# A minibinder against a TudS-related putative desulfidase

The starting design was a 63-residue minibinder that laid three strands and their adjoining loops against its target, a CD3072 family TudS-related putative desulfidase from Desulfosarcina. All structures and binding effects described here were computed, and none was measured.

Target sequence: MNRSKKIIIVCHCILNANAKVSPLAVYPGVLRQAMDAFIEAGTGIFQLPCPETSYMGLNRWGMCFEQYNQPNYRRHCRRILEASVDQIEAFSSAGYEICGIIGAEGSPNCGVTKIPSGLTGGTIRDREMVESQLKNLTYKKGSGVFLRELKKMLSDKGISLKMMAVDEKNPSTLIQLEKES

Starting binder: MLKLIGMRLFIFDGKPKIQAKGEDENGRIKSILADPEEIPINNESDEEVERIVKIMEKKLAKQ

This is the structural model for those sequences.
């Protein structure tokens, strides 16, 4: 029985939907269809901590990228990533194959190619407020706050990993972001 | 007997949604997701709040 020396890094909610904003979970626990091929290949799974649950708790509102992209929250992301980055560096230095990082497409923290944008917040009180806020609400190109901080911390260690995304509507197919050299 | 806490817009799966939160009689926070057209948001009247709470209770019962 030999270790595979292969690792896939995954954002927390992919292995634990219970960490999602309460009404957003569309699978009960593990997004199995995104993980089956890695499990079958004997790839070790490295789960990242959830920045949203550890900062805001489970009863939080859904929010956009700009609402999270604040100095104190970015520091929080870096703090909770320290142990993960240390372990990733250990695996990389040992010559292990790190297959990449899987994010959750459309997440303000863990999105890879698109992120939610345009909310300023506030409770909806009438139809005019709904229409006004809808004008600005969209996805835009980019990666989430948490993954941006992870990428920076890994880059400081000389580590560059491909970023991949799962779309919960098509979980068997991973969306790849072009890896820089 | 949910008590409505509030509603906020959000985007999920490429579509605008409303997240509504309420508190049940045990103090537990409940949250649902609805399409904007499902929610009767016009005047914040007690009747409107009551309709919103009924929508929330129906959605929670299907979970």
């Amino acid at each position: 029985m030999n270790r595979s020396k292969k690792i896939i890094i995954v954002c927390h909610c992919i292995l634990n939907a219970n960490a999602k904003v309460s009404p957003l979970a569309v699978y009960p626990g593990v997004l199995r269809q995104a993980m089956d091929a890695f499990i079958e290949a004997g790839t070790g799974i490295f789960q990242l901590p959830c920045p949203e649950t550890s900062y805001m708790g489970l009863n939080r509102w859904g929010m956009c990228f700009e609402q999270y992209n604040q100095p104190n929250y970015r520091r929080h992301c870096r703090r909770i990533l320290e142990a993960s980055v240390d372990q990733i560096e250990a695996f990389s230095s040992a010559g292990y194959e790190i297959c990449g990082i899987i994010g959750a497409e459309g997440s303000p923290n863990c999105g890879v190619t698109k992120i939610p944008s345009g909310l300023t917040g506030g409770t909806i009180r009438d139809r005019e407020m709904v229409e006004s806020q809808l004008k600005n609400l969209t996805y835009k190109k980019g990666s989430g706050v948490f993954l941006r901080e992870l990428k920076k911390m890994l880059s400081d260690k000389g580590i560059s990993l491909k970023m991949m995304a799962v779309d919960e509507k098509n979980p068997s197919t991973l969306i790849q972001l072009e890896k820089e050299s | 007997m949910l008590k409505l806490i509030g509603m906020r817009l959000f985007i999920f799966d490429g579509k605008p949604k409303i997240q509504a939160k309420g508190e049940d009689e045990n103090g537990r926070i409940k949250s649902i997701l609805a399409d904007p057209e499902e929610i009767p948001i016009n005047n914040e009247s007690d009747e409107e709040v009551e309709r919103i709470v009924k929508i929330m209770e129906k959605k929670l019962a299907k979970q």

The binder's first strand paired with the backbone of target Ile124 through Met7. Its side chains alternated between two surfaces: Leu9 and Ile11 faced the region around target Leu134 and Tyr139, while Arg8, Phe10 and Phe12 faced target Trp61, Leu24 and their neighbours. On the second strand, Gln19 and Lys21 hydrogen-bonded to the target's Asn59–Gly62 loop. The third strand rested on target Pro23, and the following loop ran alongside target Ile124–Arg127.

Each mutant was compared with the baseline, the best design up to that point, and its mutations were carried forward only where stated.

## The rim of the interface

The first mutant combined p.Phe12Met, p.Lys21Ala and p.Ile39Val. Relative to the starting baseline, predicted affinity was greatly lowered. Phe12 had covered target Leu24 and Val26, Lys21 had engaged target Asn59 and Trp61, and the Ile39 backbone had bonded to target Arg127. The mutant could not be placed reliably, and no single mutation could be blamed.

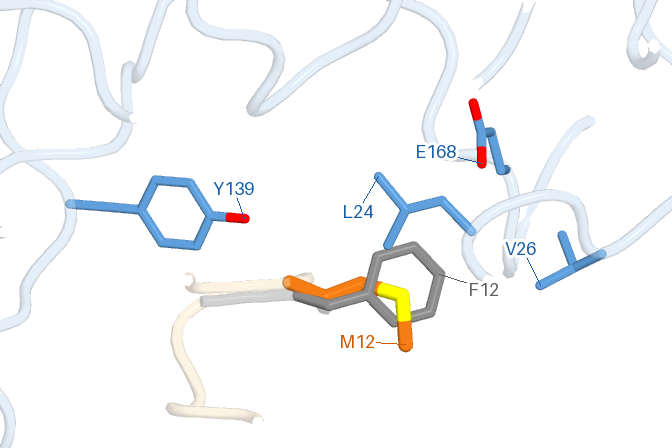
The p.Phe12Met site, with the old side chain in gray, the new one in orange, and target Leu24, Val26, Tyr139 and Glu168 in blue. Dashes in these pictures mark polar contacts in a single prediction; the text follows the consensus of the predictions, so the two can differ.

Against the baseline, p.Glu44Met gave stronger predicted binding and was kept. Methionine gave up a salt bridge to target Arg125 but still lay against that residue, suggesting that nonpolar contact with the arginine's long stem served better than the ion pair. The backbone pairing with target Arg127 also passed from binder Ile41 to Asn42, and Met7 gained a backbone hydrogen bond to target Thr123.

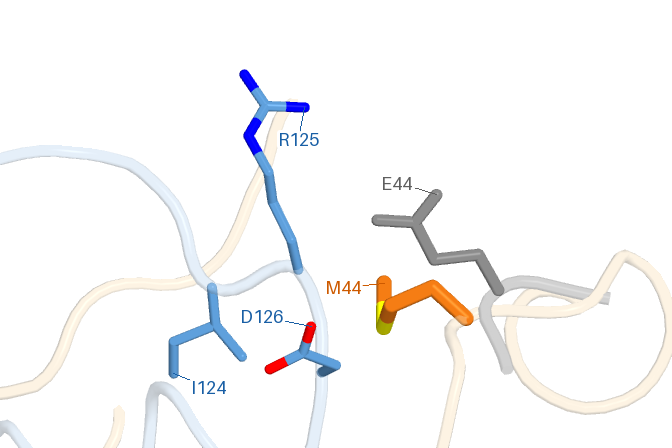
The p.Glu44Met site beside target Ile124, Arg125 and Asp126.

## The first and second strands

Introducing p.Pro16Asp sharply lowered predicted affinity. Proline had rested on target Leu134, and no dependable binding geometry emerged for the mutant. A carboxylate probably suited this hydrophobic spot poorly, although the loss of proline's rigidity may also have mattered.

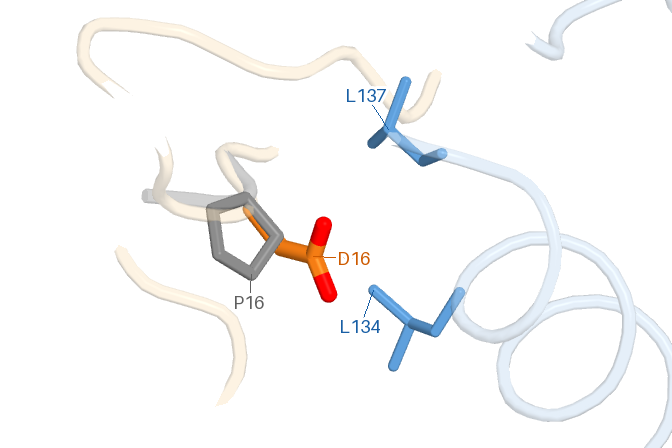
The p.Pro16Asp mutant laid onto the earlier design's pose, near target Leu134 and Leu137.

The mutation p.Gln19Glu was flagged for a predicted loss of affinity. Glutamate still touched target Pro23 and Trp61 and bonded to the Gly62 backbone, but lost the bond to target Arg60. A glutamine amide both donates and accepts hydrogen bonds, whereas a carboxylate only accepts, which plausibly explained the difference.

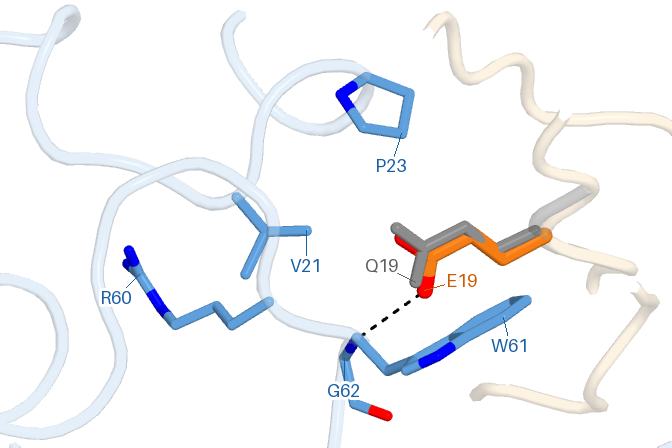
The p.Gln19Glu site among target Pro23, Arg60, Trp61 and Gly62.

Per the model, p.Met7Val, p.Phe10Ser and p.Ile41Arg together lowered affinity severely. Val7 kept its backbone pairing with target Ile124 but no longer packed against it, Ser10 lost target Leu24, and Arg41 only grazed target Arg127 where isoleucine had met Ile124, Asp126 and Val130. The binder also shifted, perhaps because several nonpolar supports went at once.

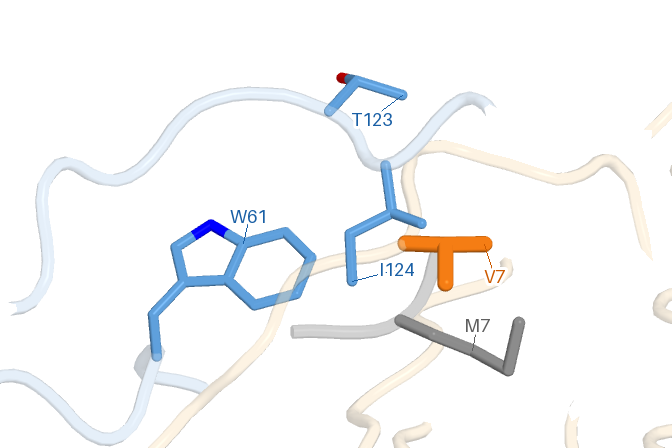
The p.Met7Val site beside target Trp61, Thr123 and Ile124.

Next came p.Arg8Trp, whose computed affinity fell far below the baseline. Tryptophan stayed against target Trp61, exchanged target Gly122 for Leu119, and bonded to the backbone of target Gly62. Binder Asn42 lost its pairing with target Arg127, but the local contacts offered little explanation for so large a drop.

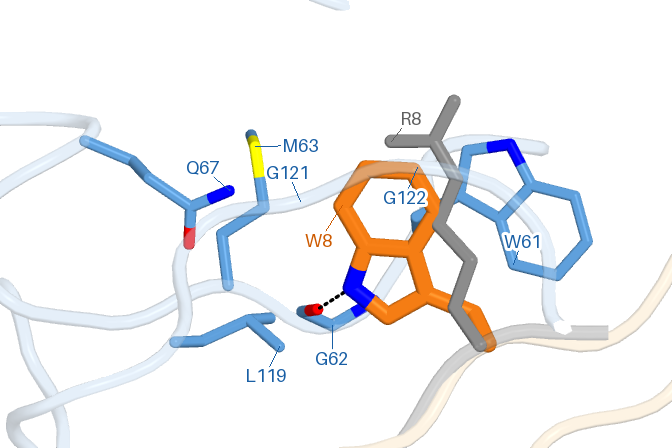
The p.Arg8Trp site among target Trp61, Gly62, Leu119 and Gly122.

Compared with the baseline, p.Ile18Phe was predicted to bind more weakly. Isoleucine had fitted against target Ile124, whereas the larger ring merely brushed Ile124 and Val130. Binder Ile41 also lost contact with target Ile124, and Gln19 with target Pro23, suggesting that shape mattered here as well as hydrophobicity.

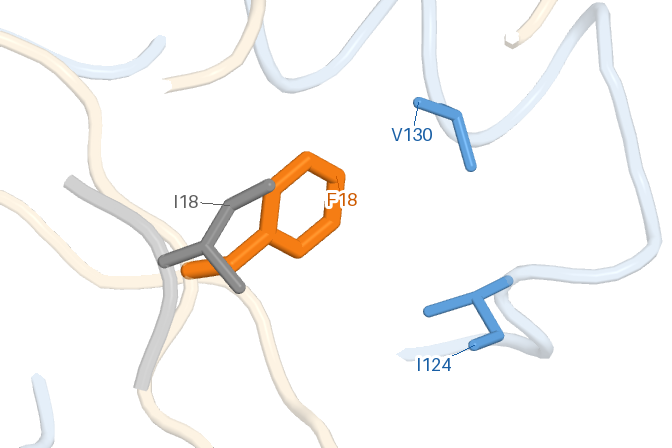
The p.Ile18Phe site near target Ile124 and Val130.

Introducing p.Gly6Arg, p.Arg8Glu and p.Asn42Asp greatly reduced modelled affinity. Arg6 reached target Trp61 and Thr123, and Glu8 kept arginine's packing partners, but Asp42 lost the backbone pairing with target Arg127. Charge reversal at position 8 was one possible cause among several, and the new arginine nearby did not rescue the combination.

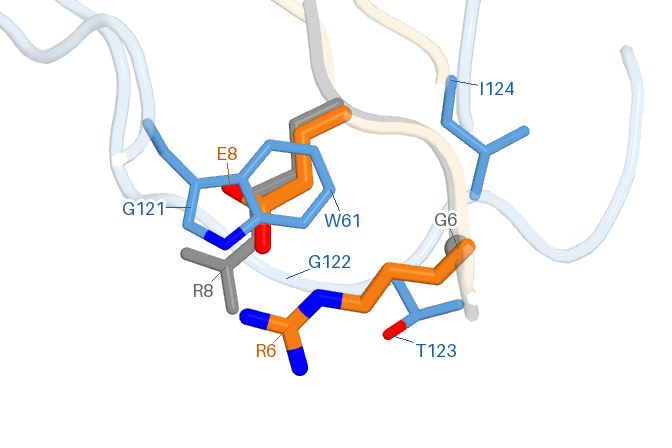
The p.Arg8Glu and p.Gly6Arg sites near target Trp61, Gly122 and Thr123.

A large predicted loss was flagged for p.Arg8Leu. Leucine touched target Trp61 and Gly122 just as arginine had, yet the binder's loop lost contacts with target Val130 and Arg127. Together with the tryptophan result, this suggested that arginine's charge or polar tip supplied something that hydrophobic packing could not.

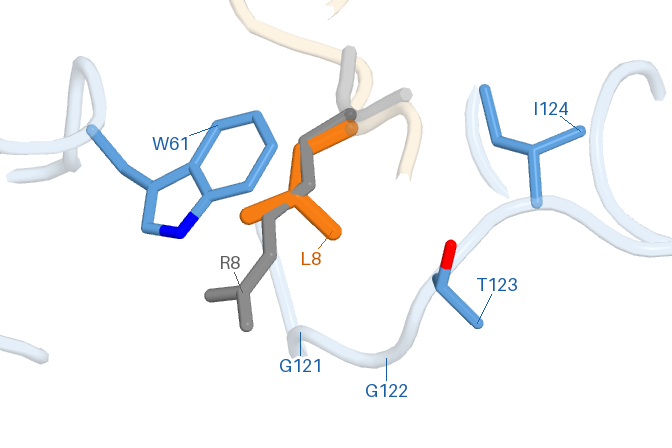
The p.Arg8Leu site near target Trp61, Gly121 and Gly122.

According to the model, p.Met7Asn lowered affinity. Methionine had packed against target Ile124 and made backbone hydrogen bonds to it and Thr123. Asparagine kept none of these and only skimmed target Trp61. Short, polar and a poor strand former, it probably loosened the pairing between the chains.

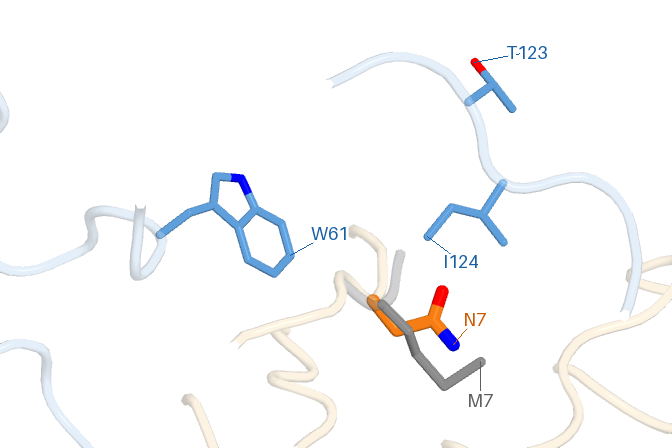
The p.Met7Asn site beside target Trp61, Thr123 and Ile124.

## The loop facing target Arg127, and the first strand

With p.Ile41Tyr, predicted affinity rose above the baseline, and the mutation was retained. Isoleucine had touched target Ile124, Asp126 and Val130. Tyrosine kept Val130 and engaged target Arg127 through packing, backbone pairing and a further hydrogen bond, while binder Asn42 added another. An aromatic ring with a hydroxyl seemed well matched to arginine's nonpolar stem and polar head.

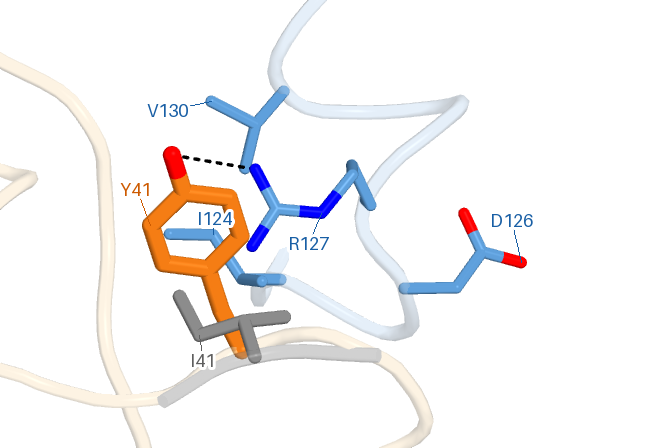
The p.Ile41Tyr site among target Ile124, Asp126, Arg127 and Val130.

Against this new baseline, p.Ile11Met with p.Tyr41Ile and p.Asn43Ser gave weaker predicted binding. Met11 preserved isoleucine's contacts, and Ser43, like asparagine, hardly met the target. Ile41 kept the backbone pairing with target Arg127 but lost tyrosine's other contacts with it, making the reversion the likeliest cause, though it was not isolated here.

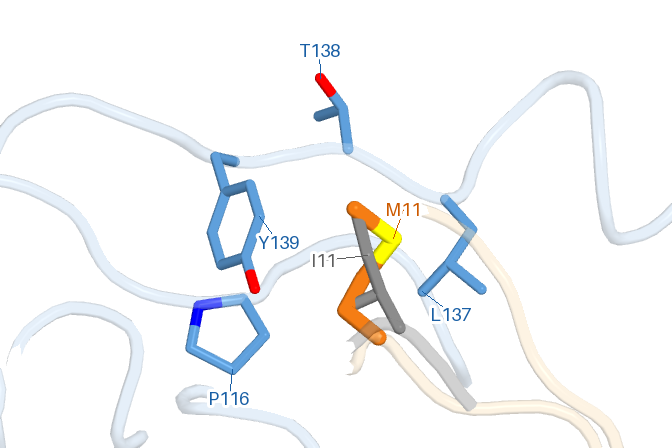
The p.Ile11Met site against target Pro116, Leu137, Thr138 and Tyr139.

Introducing p.Phe10Thr, p.Pro40Arg and p.Tyr41Leu cut predicted affinity steeply. Thr10 bonded to the backbone of target Gly62 but lost Leu24 and Met63. Leu41 held only target Val130, and Arg40, like proline, found no lasting partner. Binder Met7 also lost its pairing with target Ile124, so the damage was probably spread across strand and loop.

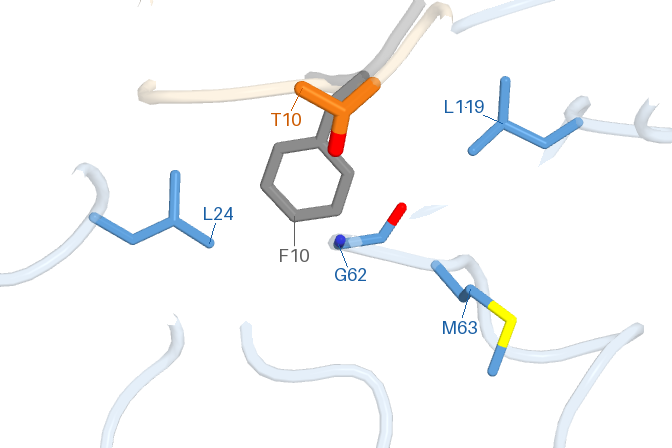
The p.Phe10Thr site among target Leu24, Gly62, Met63 and Leu119.

The calculation flagged p.Pro40Asn as a loss of affinity. Neither residue made persistent contact with the target, but binder Tyr41 and Asn42 both lost their backbone bonds to target Arg127. Proline may have acted indirectly, holding the loop in a shape suited to that pairing.

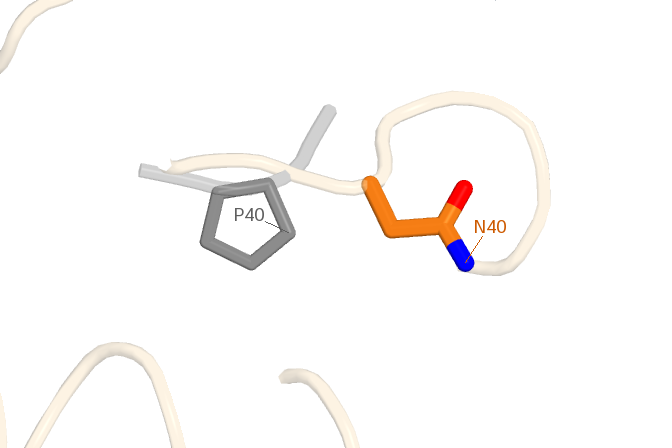
The p.Pro40Asn site, with no target residue close enough to be drawn.

Per the model, p.Arg8Lys, p.Leu9Gln and p.Phe12Leu together lowered affinity drastically, leaving no trustworthy pose. Arg8 had met target Trp61 and Gly122, Leu9 target Leu119, Gln133, Leu134 and Leu137, and Phe12 target Leu24 and Val26. A polar glutamine among those leucines was a plausible liability, but the three effects could not be separated.

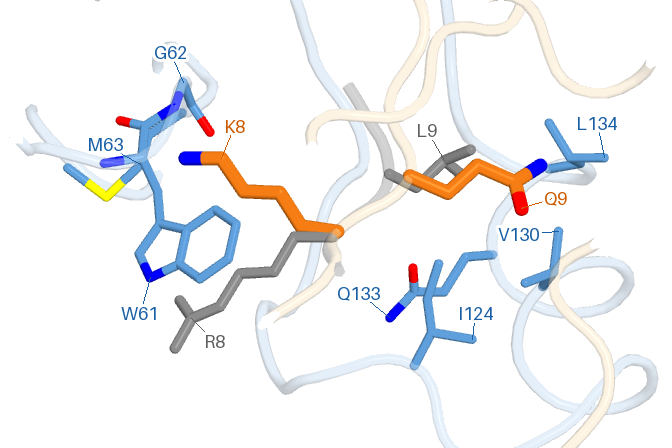
The p.Leu9Gln and p.Arg8Lys sites laid onto the earlier design's pose, near target Trp61, Ile124, Val130, Gln133 and Leu134.

## The surfaces around target Leu24 and Leu134

Another mutant carried p.Phe10Leu, p.Ile11Met and p.Pro36Met. Its predicted affinity was higher than the baseline's, and all three were carried forward. Leu10 lost target Met63 but kept Gly62 and Leu24, the latter a contact that serine and threonine had lacked. Met11 retained isoleucine's partners, and Met36 reached target Leu134, where proline had made no stable contact. Added nonpolar coverage may have outweighed the loss of backbone bonds from binder Asp13 and Gly14 to target Tyr139, although no mutation could be credited alone.

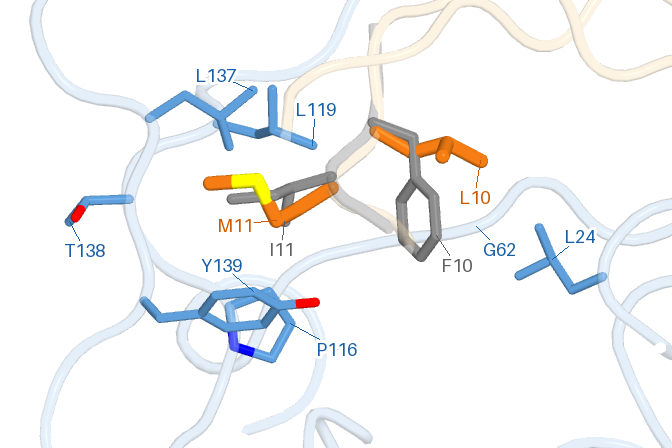
The p.Ile11Met and p.Phe10Leu sites with target Leu24, Gly62, Pro116, Leu137 and Tyr139.

## The target loops bearing Trp61 and Arg125

Set against this baseline, p.Arg8Leu was again much weaker in predicted binding. Leucine kept target Trp61 but lost Gly122, and binder Tyr41 and Asn42 lost hydrogen bonds to target Arg127. The recurrence suggested that the preference for arginine held across both backgrounds.

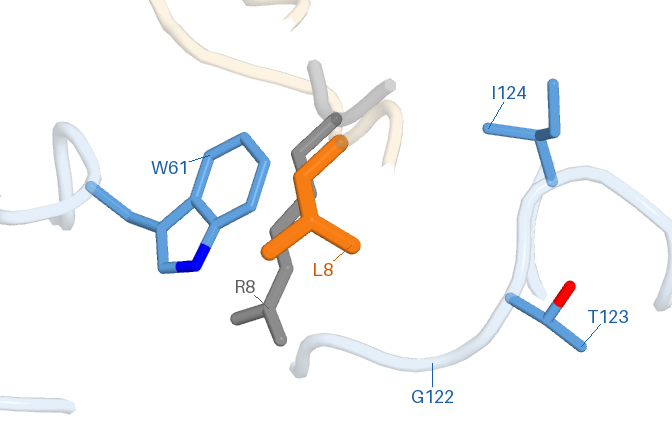
The p.Arg8Leu site near target Trp61, Gly122, Thr123 and Ile124.

Introducing p.Asn43Tyr lowered expected affinity. Asparagine had scarcely reached target Arg125 and Asp126, whereas tyrosine packed against Arg125 and paired with its backbone. However, binder Tyr41 and Asn42 lost their backbone bonds to target Arg127, so the loop apparently traded one attachment for a poorer one.

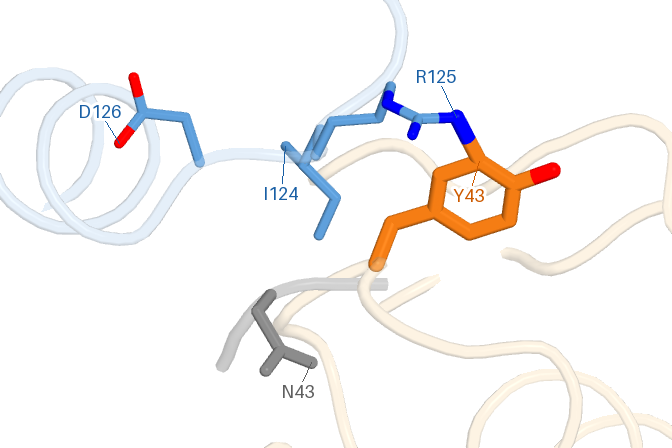
The p.Asn43Tyr site beside target Ile124, Arg125 and Asp126.

## The interface as a whole

The best design carried p.Phe10Leu, p.Ile11Met, p.Pro36Met, p.Ile41Tyr and p.Glu44Met. It was predicted to bind far better than the starting design, and its interface was modelled with confidence.

Final binder: MLKLIGMRLLMFDGKPKIQAKGEDENGRIKSILADMEEIPYNNMSDEEVERIVKIMEKKLAKQ

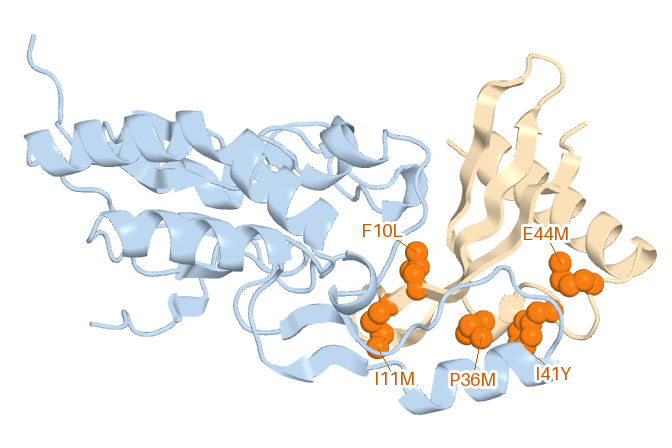
The whole final complex, with the target in pale blue, the binder in pale orange, and side chains that differ from the start as orange spheres.

The predictions favored a first strand paired with target Ile124 through Met7, with arginine at position 8 against target Trp61 and Gly122. They favored nonpolar side chains over the target's hydrophobic patches: Leu9, Pro16 and Met36 around target Leu134, leucine or phenylalanine at position 10 with Phe12 on target Leu24, and isoleucine or methionine at position 11 by target Tyr139. Several of these preferences rested only on combined mutations. On the second strand, Ile18 suited target Ile124, and the amide of Gln19 suited the backbone of target Arg60 and Gly62.

In the binder's loop, the predictions favored Tyr41 and Asn42 bonded to target Arg127, proline just before them, and Met44 against target Arg125. They disfavored hydrophobic replacements for Arg8, acids at positions 16 and 19, short polar residues at the first strand's nonpolar sites, and aromatic rings at positions 18 and 43, where extra bulk came at the expense of existing contacts.